The starting design was a 93-residue helical minibinder aimed at an ATP cone domain-containing protein from Clostridium. Nothing was measured here: every structure and every effect on binding came from a prediction model.

Target: MKVIKRDRRTQDFDIDKIKITLIRAAEEAKTPFNESDIDMISKVIKKTIMNDFNGVIRSKEIRCIVLEELRKLGFDNVADLYDNYIKHN

Starting binder: SFNRDFEIAVKMSNGKGMLLAEKAARAKGVSEQVARRVLMSASFYLTEPGVDVFKKVDKLLKEMKEQQGLSDEQVDALVKLAKEVEKEYKKLQ

Co-folded model of the target and the binder:
Amino acid sequence: MKVIKRDRRTQDFDIDKIKITLIRAAEEAKTPFNESDIDMISKVIKKTIMNDFNGVIRSKEIRCIVLEELRKLGFDNVADLYDNYIKHN
Amino acid sequence: SFNRDFEIAVKMSNGKGMLLAEKAARAKGVSEQVARRVLMSASFYLTEPGVDVFKKVDKLLKEMKEQQGLSDEQVDALVKLAKEVEKEYKKLQ
Repeated sequence: MKVIKRDRRTQDFDIDKIKITLIRAAEEAKTPFNESDIDMISKVIKKTIMNDFNGVIRSKEIRCIVLEELRKLGFDNVADLYDNYIKHN
Repeated sequence: SFNRDFEIAVKMSNGKGMLLAEKAARAKGVSEQVARRVLMSASFYLTEPGVDVFKKVDKLLKEMKEQQGLSDEQVDALVKLAKEVEKEYKKLQ
């Protein structure tokens, strides 16, 4: 799986980069994930990406998937902070 | 795909057992967020090969009890919710 960045660079998909950003967003929201939450959320995101995209995904599409999964679980404050991180990077 | 259809059914289902179990948990003071996290954990891990879904759910509930102070009655209601999710999953097999 390749990720197309905003600047048109490509990189390999790495779920651990998403996990790090999620953990940081949850800490800033003062609602840190427990171990089971981050395990489930990251695996759902990875499975969604691998099932719905054929070898290539845009970074903005990853952002949308992450935000949707967070909001489904009622982590709206974490979703807002995650979105701020992606917009400013 | 089967996982998407199951997830939709679990989330948007008119399945009476799941709705009643969620309602029972909510009546005991379980927040909507906590109920959704348990429901989503059970629904996801039921589709994962070689995974003991109730071991995963039990770990989540232990962590929630430590972080959020769930009572034993609330934990029991959430276990019943996860069992209803399994029951619905088996109907779709």

The binder's second helix lay across a hydrophobic patch formed by target M40, V44, L73 and F75, with salt bridges to target D37 and K47 on either side. Its third helix made mostly polar contacts along target N34 to D39, while its first reached target D52 and K72. Each step mutated the baseline, meaning the best design so far. Below, residues belong to the binder unless marked as the target's.

The first step was Q33H/L60H. Q33 had hydrogen-bonded to the backbone of target G74 and rested against target G74 and F75, while L60 touched target S36. The pair was judged likely to be detrimental to binding. H33 moved its hydrogen bond to the backbone of target L73, and H60 added one to target D37. Elsewhere, T47 lost its bond to target K47 and Y45 its contact with target M40, which may have outweighed the gains. The starting design remained the baseline.

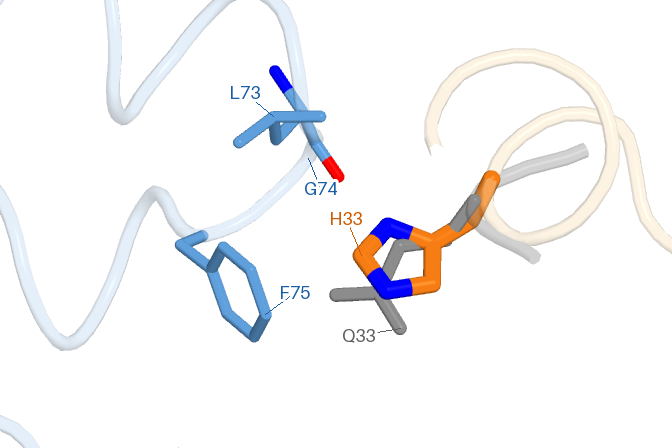
Q33H beside target L73, G74 and F75, with the old side chain gray, the new one orange and target residues blue. The close-ups each come from a single predicted structure, whose polar contacts are dashed; some don't hold up in repeat predictions, and the text doesn't count them.

E48T/K59R altered two salt bridges, from loop residue E48 to target K47 and from K59 to target E35. This form was predicted to grip the target far less tightly. The model could not place it reliably, so no new contacts could be read. Arginine keeps the positive charge, making threonine's loss of charge the more obvious suspect.

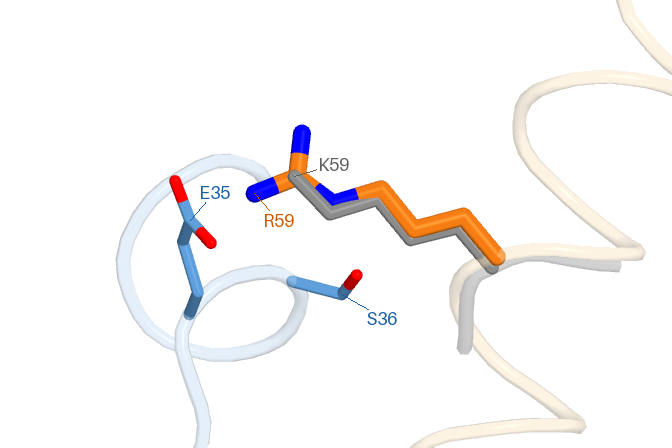
K59R near target E35 and S36, overlaid on the baseline pose.

Next came R36Y/E63D. R36 had donated a hydrogen bond to the backbone of target K72, and E63 had lain against target N34 while bonding to the side chain and backbone of target S36. Much weaker binding was expected, and the pose was uncertain. Aspartate may be too short to reach target S36, and tyrosine may not mimic arginine's flexible reach.

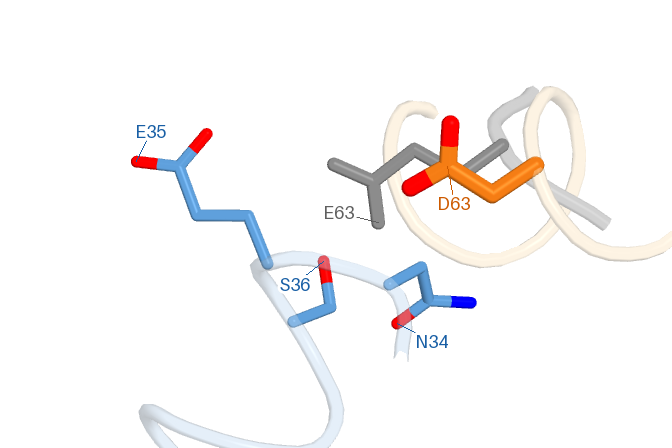
E63D with target N34, E35 and S36.

In M40Q/F54M/L60H, the binder's M40 had touched target L73, F54 had no lasting target contact, and L60 lay against target S36. Predicted affinity increased, and this became the baseline. Q40 touched target M40, V44 and L73 and hydrogen-bonded to target E69 and K72. H60 again bonded to target D37, M54 made no stable contact, and F6 settled against target K47, T48 and N51. Glutamine plausibly suited the patch's edge, where its stem could pack while its amide met charged groups. L60H had also appeared in a losing variant, however, and no single mutation could be credited.

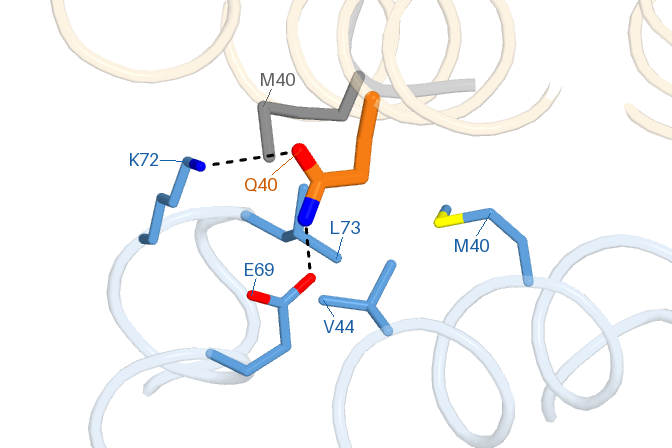
M40Q among target M40, V44, E69, K72 and L73.

R36E/E48T/K59R changed three charged residues. R36 had contacted target K72 and L73, E48 now paired with both target K43 and K47, and K59 paired with target E35. In the model this looked like a far worse binder, with no dependable pose. E48T/K59R had already fared badly, so the effect of R36E was unclear, although glutamate cannot donate a hydrogen bond to a backbone carbonyl.

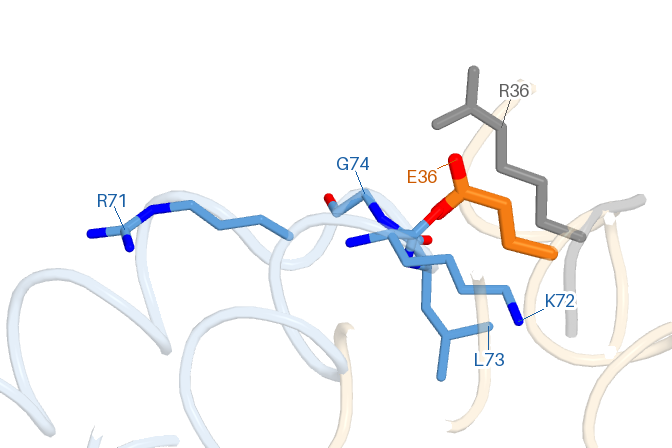
R36E beside target R71, K72, L73 and G74, overlaid on the baseline pose.

N14S/Y45R/T47A replaced residues hydrogen-bonded to target K72, D39 and K47, respectively. The combination was predicted to be highly detrimental to binding, and its placement was unresolved. Serine is shorter than asparagine, alanine has no hydroxyl, and arginine could have brought positive charge near target K43. Any of these might have mattered.

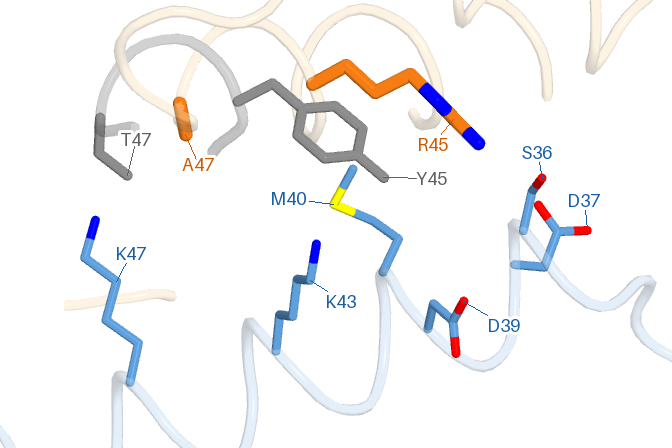
Y45R and T47A with target S36, D37, D39, M40, K43 and K47.

S13T/T47S added a methyl group in the first helix and removed one in the second. S13 had bonded to target K72 through both backbone and side chain, and T47 to target K47. This form gripped more tightly in the prediction and was carried forward. T13 kept a side-chain bond to target K72, and M18 now lay against that lysine, but Q40 lost its bond to it and S47 had no persistent contact. The contacts did not clearly explain the gain, though the bond from position 47 appeared dispensable.

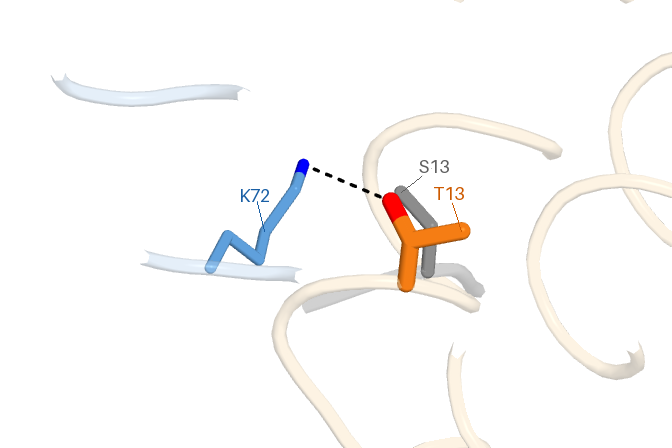
S13T next to target K72.

F44G/E63Q followed. F44 had rested on target V44, and E63 still engaged target N34 and S36. The variant was expected to bind far more weakly, and no trustworthy complex emerged. Glycine removes the hydrophobic side chain and tends to destabilize helices, while glutamine may be a poorer hydrogen-bond acceptor for target S36 than glutamate.

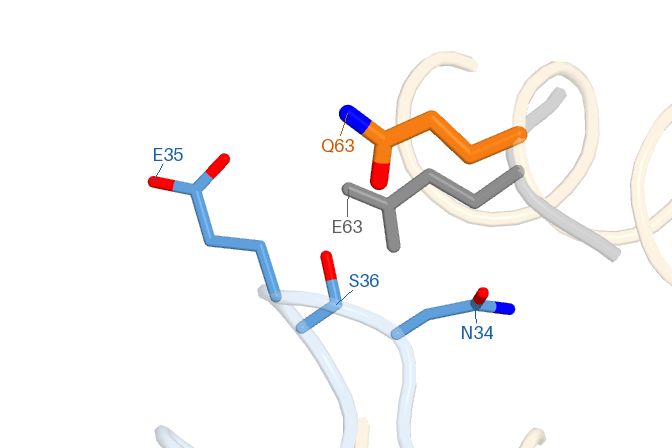
E63Q near target N34, E35 and S36, overlaid on the baseline pose.

F6K/Y45M/E63S involved all three helices. F6 had covered target K47, T48 and N51, Y45 had bonded to target D39, and E63 to target S36. Computed affinity fell sharply, leaving the binding mode undefined. Likely costs included a lysine facing target K47, the loss of tyrosine's hydroxyl, and a serine too short to replace glutamate.

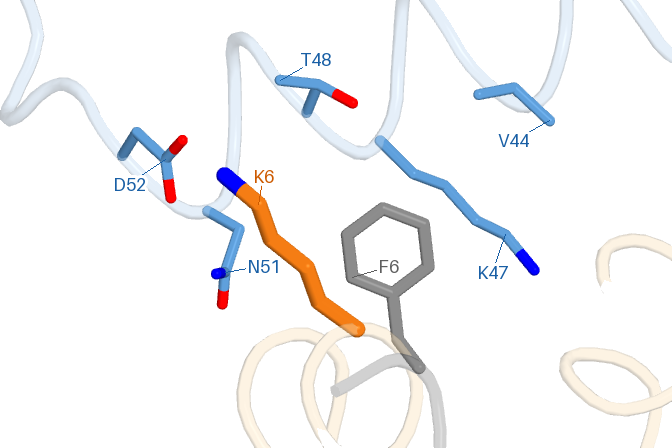
F6K with target V44, K47, T48, N51 and D52, overlaid on the baseline pose.

Q33R/E48N changed the glutamine lying on target G74 and F75 and the glutamate paired with target K47. It looked like a much worse binder to the model, which could not settle on a pose. Asparagine cannot form the salt bridge, and arginine may have fitted poorly against the target's loop.

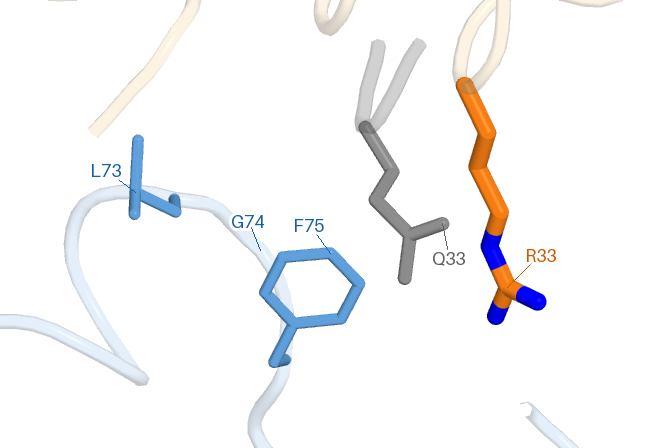
Q33R beside target L73, G74 and F75.

In R37Y/E63H/Q67N, R37 had paired with target D37 and touched target F75, E63 had bonded to target S36, and Q67 to target N34 and the backbone of target P32. These mutations were likely to be very detrimental to binding, and the model gave no reliable arrangement. Losing a salt bridge while reshaping two hydrogen-bonding side chains probably disrupted this polar region.

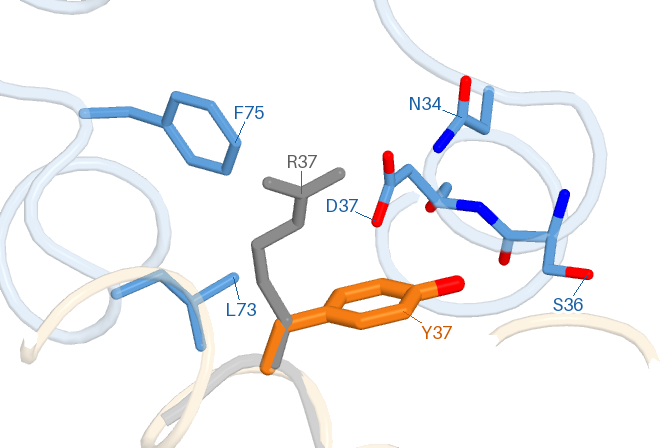
R37Y with target N34, S36, D37, L73 and F75, overlaid on the baseline pose.

K59R/H60F changed neighbors in the third helix, where K59 had paired with target E35 and H60 had touched target S36 and bonded to target D37. The predicted grip was far looser and the pose doubtful. Phenylalanine would put a nonpolar ring beside a carboxylate. Yet nonpolar leucine had been tolerated there, so ring bulk or K59R, common to three poor variants, could have been responsible.

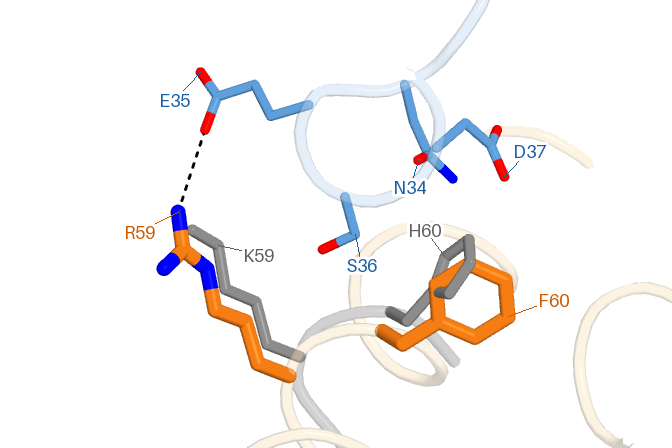
H60F and K59R with target N34, E35, S36 and D37.

M18Y/E48A replaced the methionine lying against target K72 and the glutamate paired with target K47. Binding was expected to be much weaker, and the binder's position was uncertain. Tyrosine may have crowded its site, but the recurring losses with neutral residues at position 48 suggested that the negative charge mattered.

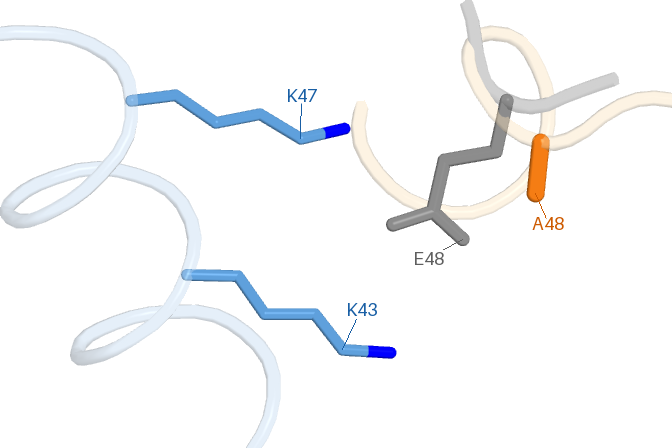
E48A near target K43 and K47, overlaid on the baseline pose.

M12L/F44L introduced two leucines. M12 had made no regular target contact, and F44 had touched only target V44. Modelled affinity rose, giving a new baseline. L12 also lacked steady contact, but L44 nestled among target M40, K43, V44 and K47, and F6 now reached target V44. Leucine seemed to fit between the hydrophobic residues and lysine stems better than a flat ring, while keeping the bulk that glycine lacked. An indirect contribution from L12 remained possible.

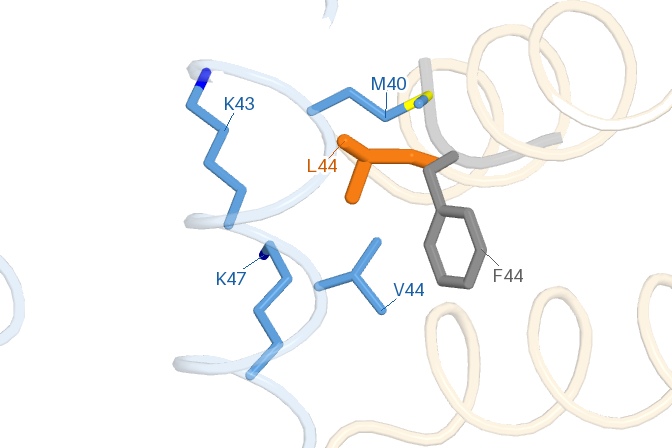
F44L among target M40, K43, V44 and K47.

R36Y/R37S exchanged adjacent arginines. R36 had engaged the backbone of target K72 and touched target L73, while R37 had paired with target D37 and touched target F75. The result looked like a far poorer binder, without a credible predicted pose. Arginine probably suited both sites because its long stem can cover hydrophobic residues while its tip reaches an oxygen.

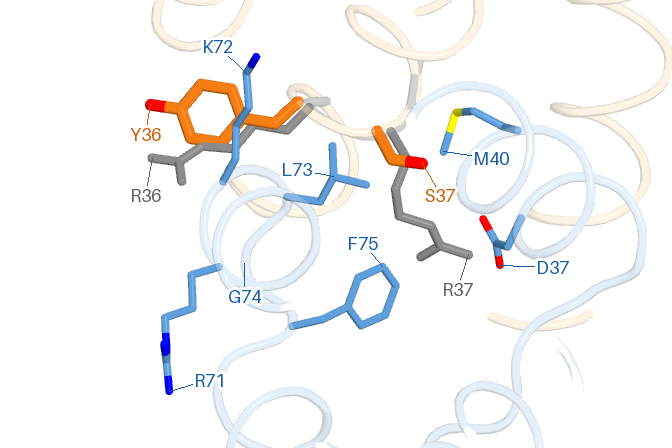
R36Y and R37S with target D37, M40, R71, K72, L73, G74 and F75, overlaid on the baseline pose.

S1Y/F6L altered the binder's N-terminal region. S1 had made a backbone-to-backbone hydrogen bond with target M50, and F6 had covered target V44, K47, T48 and N51. The pair was predicted to be strongly detrimental to binding. Neither new residue held a stable contact, and N3 and E7 lost their bonds to target N51, although S47 gained one to target K47. The start of the first helix had apparently lost its hold, perhaps because leucine could not replace the broad aromatic ring.

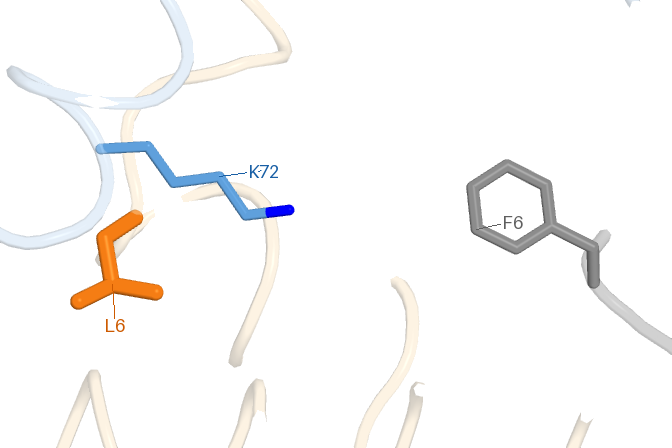
F6L and target K72, with the baseline binder overlaid on the variant's pose.

The best design overall carried M12L/S13T/M40Q/F44L/T47S/F54M/L60H. It was predicted to bind far better than the start, with a confidently modelled interface.

Final binder: SFNRDFEIAVKLTNGKGMLLAEKAARAKGVSEQVARRVLQSASLYLSEPGVDVMKKVDKHLKEMKEQQGLSDEQVDALVKLAKEVEKEYKKLQ

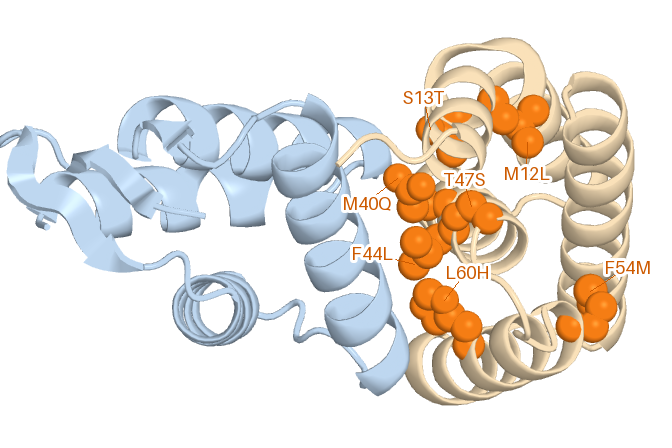
The final complex, with the target pale blue, the binder pale orange and side chains that differ from the start as orange spheres.

Because mutations were always combined, the preferences at single positions remained inferences. At the hydrophobic center, around target M40, V44 and L73, the predictions favored leucine at binder position 44, an aromatic ring at 6, and glutamine at 40, whose amide reached target E69. Around it they favored matched charges: E48 for target K43 and K47, R37 for target D37, and K59 for target E35. Hydrogen bonds completed the rim, with Q33 and R36 on the backbone of target G74 and K72, T13 and N14 on target K72, Y45 on target D39, H60 on target D37, and E63 and Q67 on target S36 and N34.

The predictions argued against stripping the side chain from position 44, losing the ring at 6, neutralizing E48, or replacing R36, R37 or E63. Even the charge-preserving K59R and E63D appeared only in much poorer variants, suggesting that this target needs the right reach and shape as well as the right charge.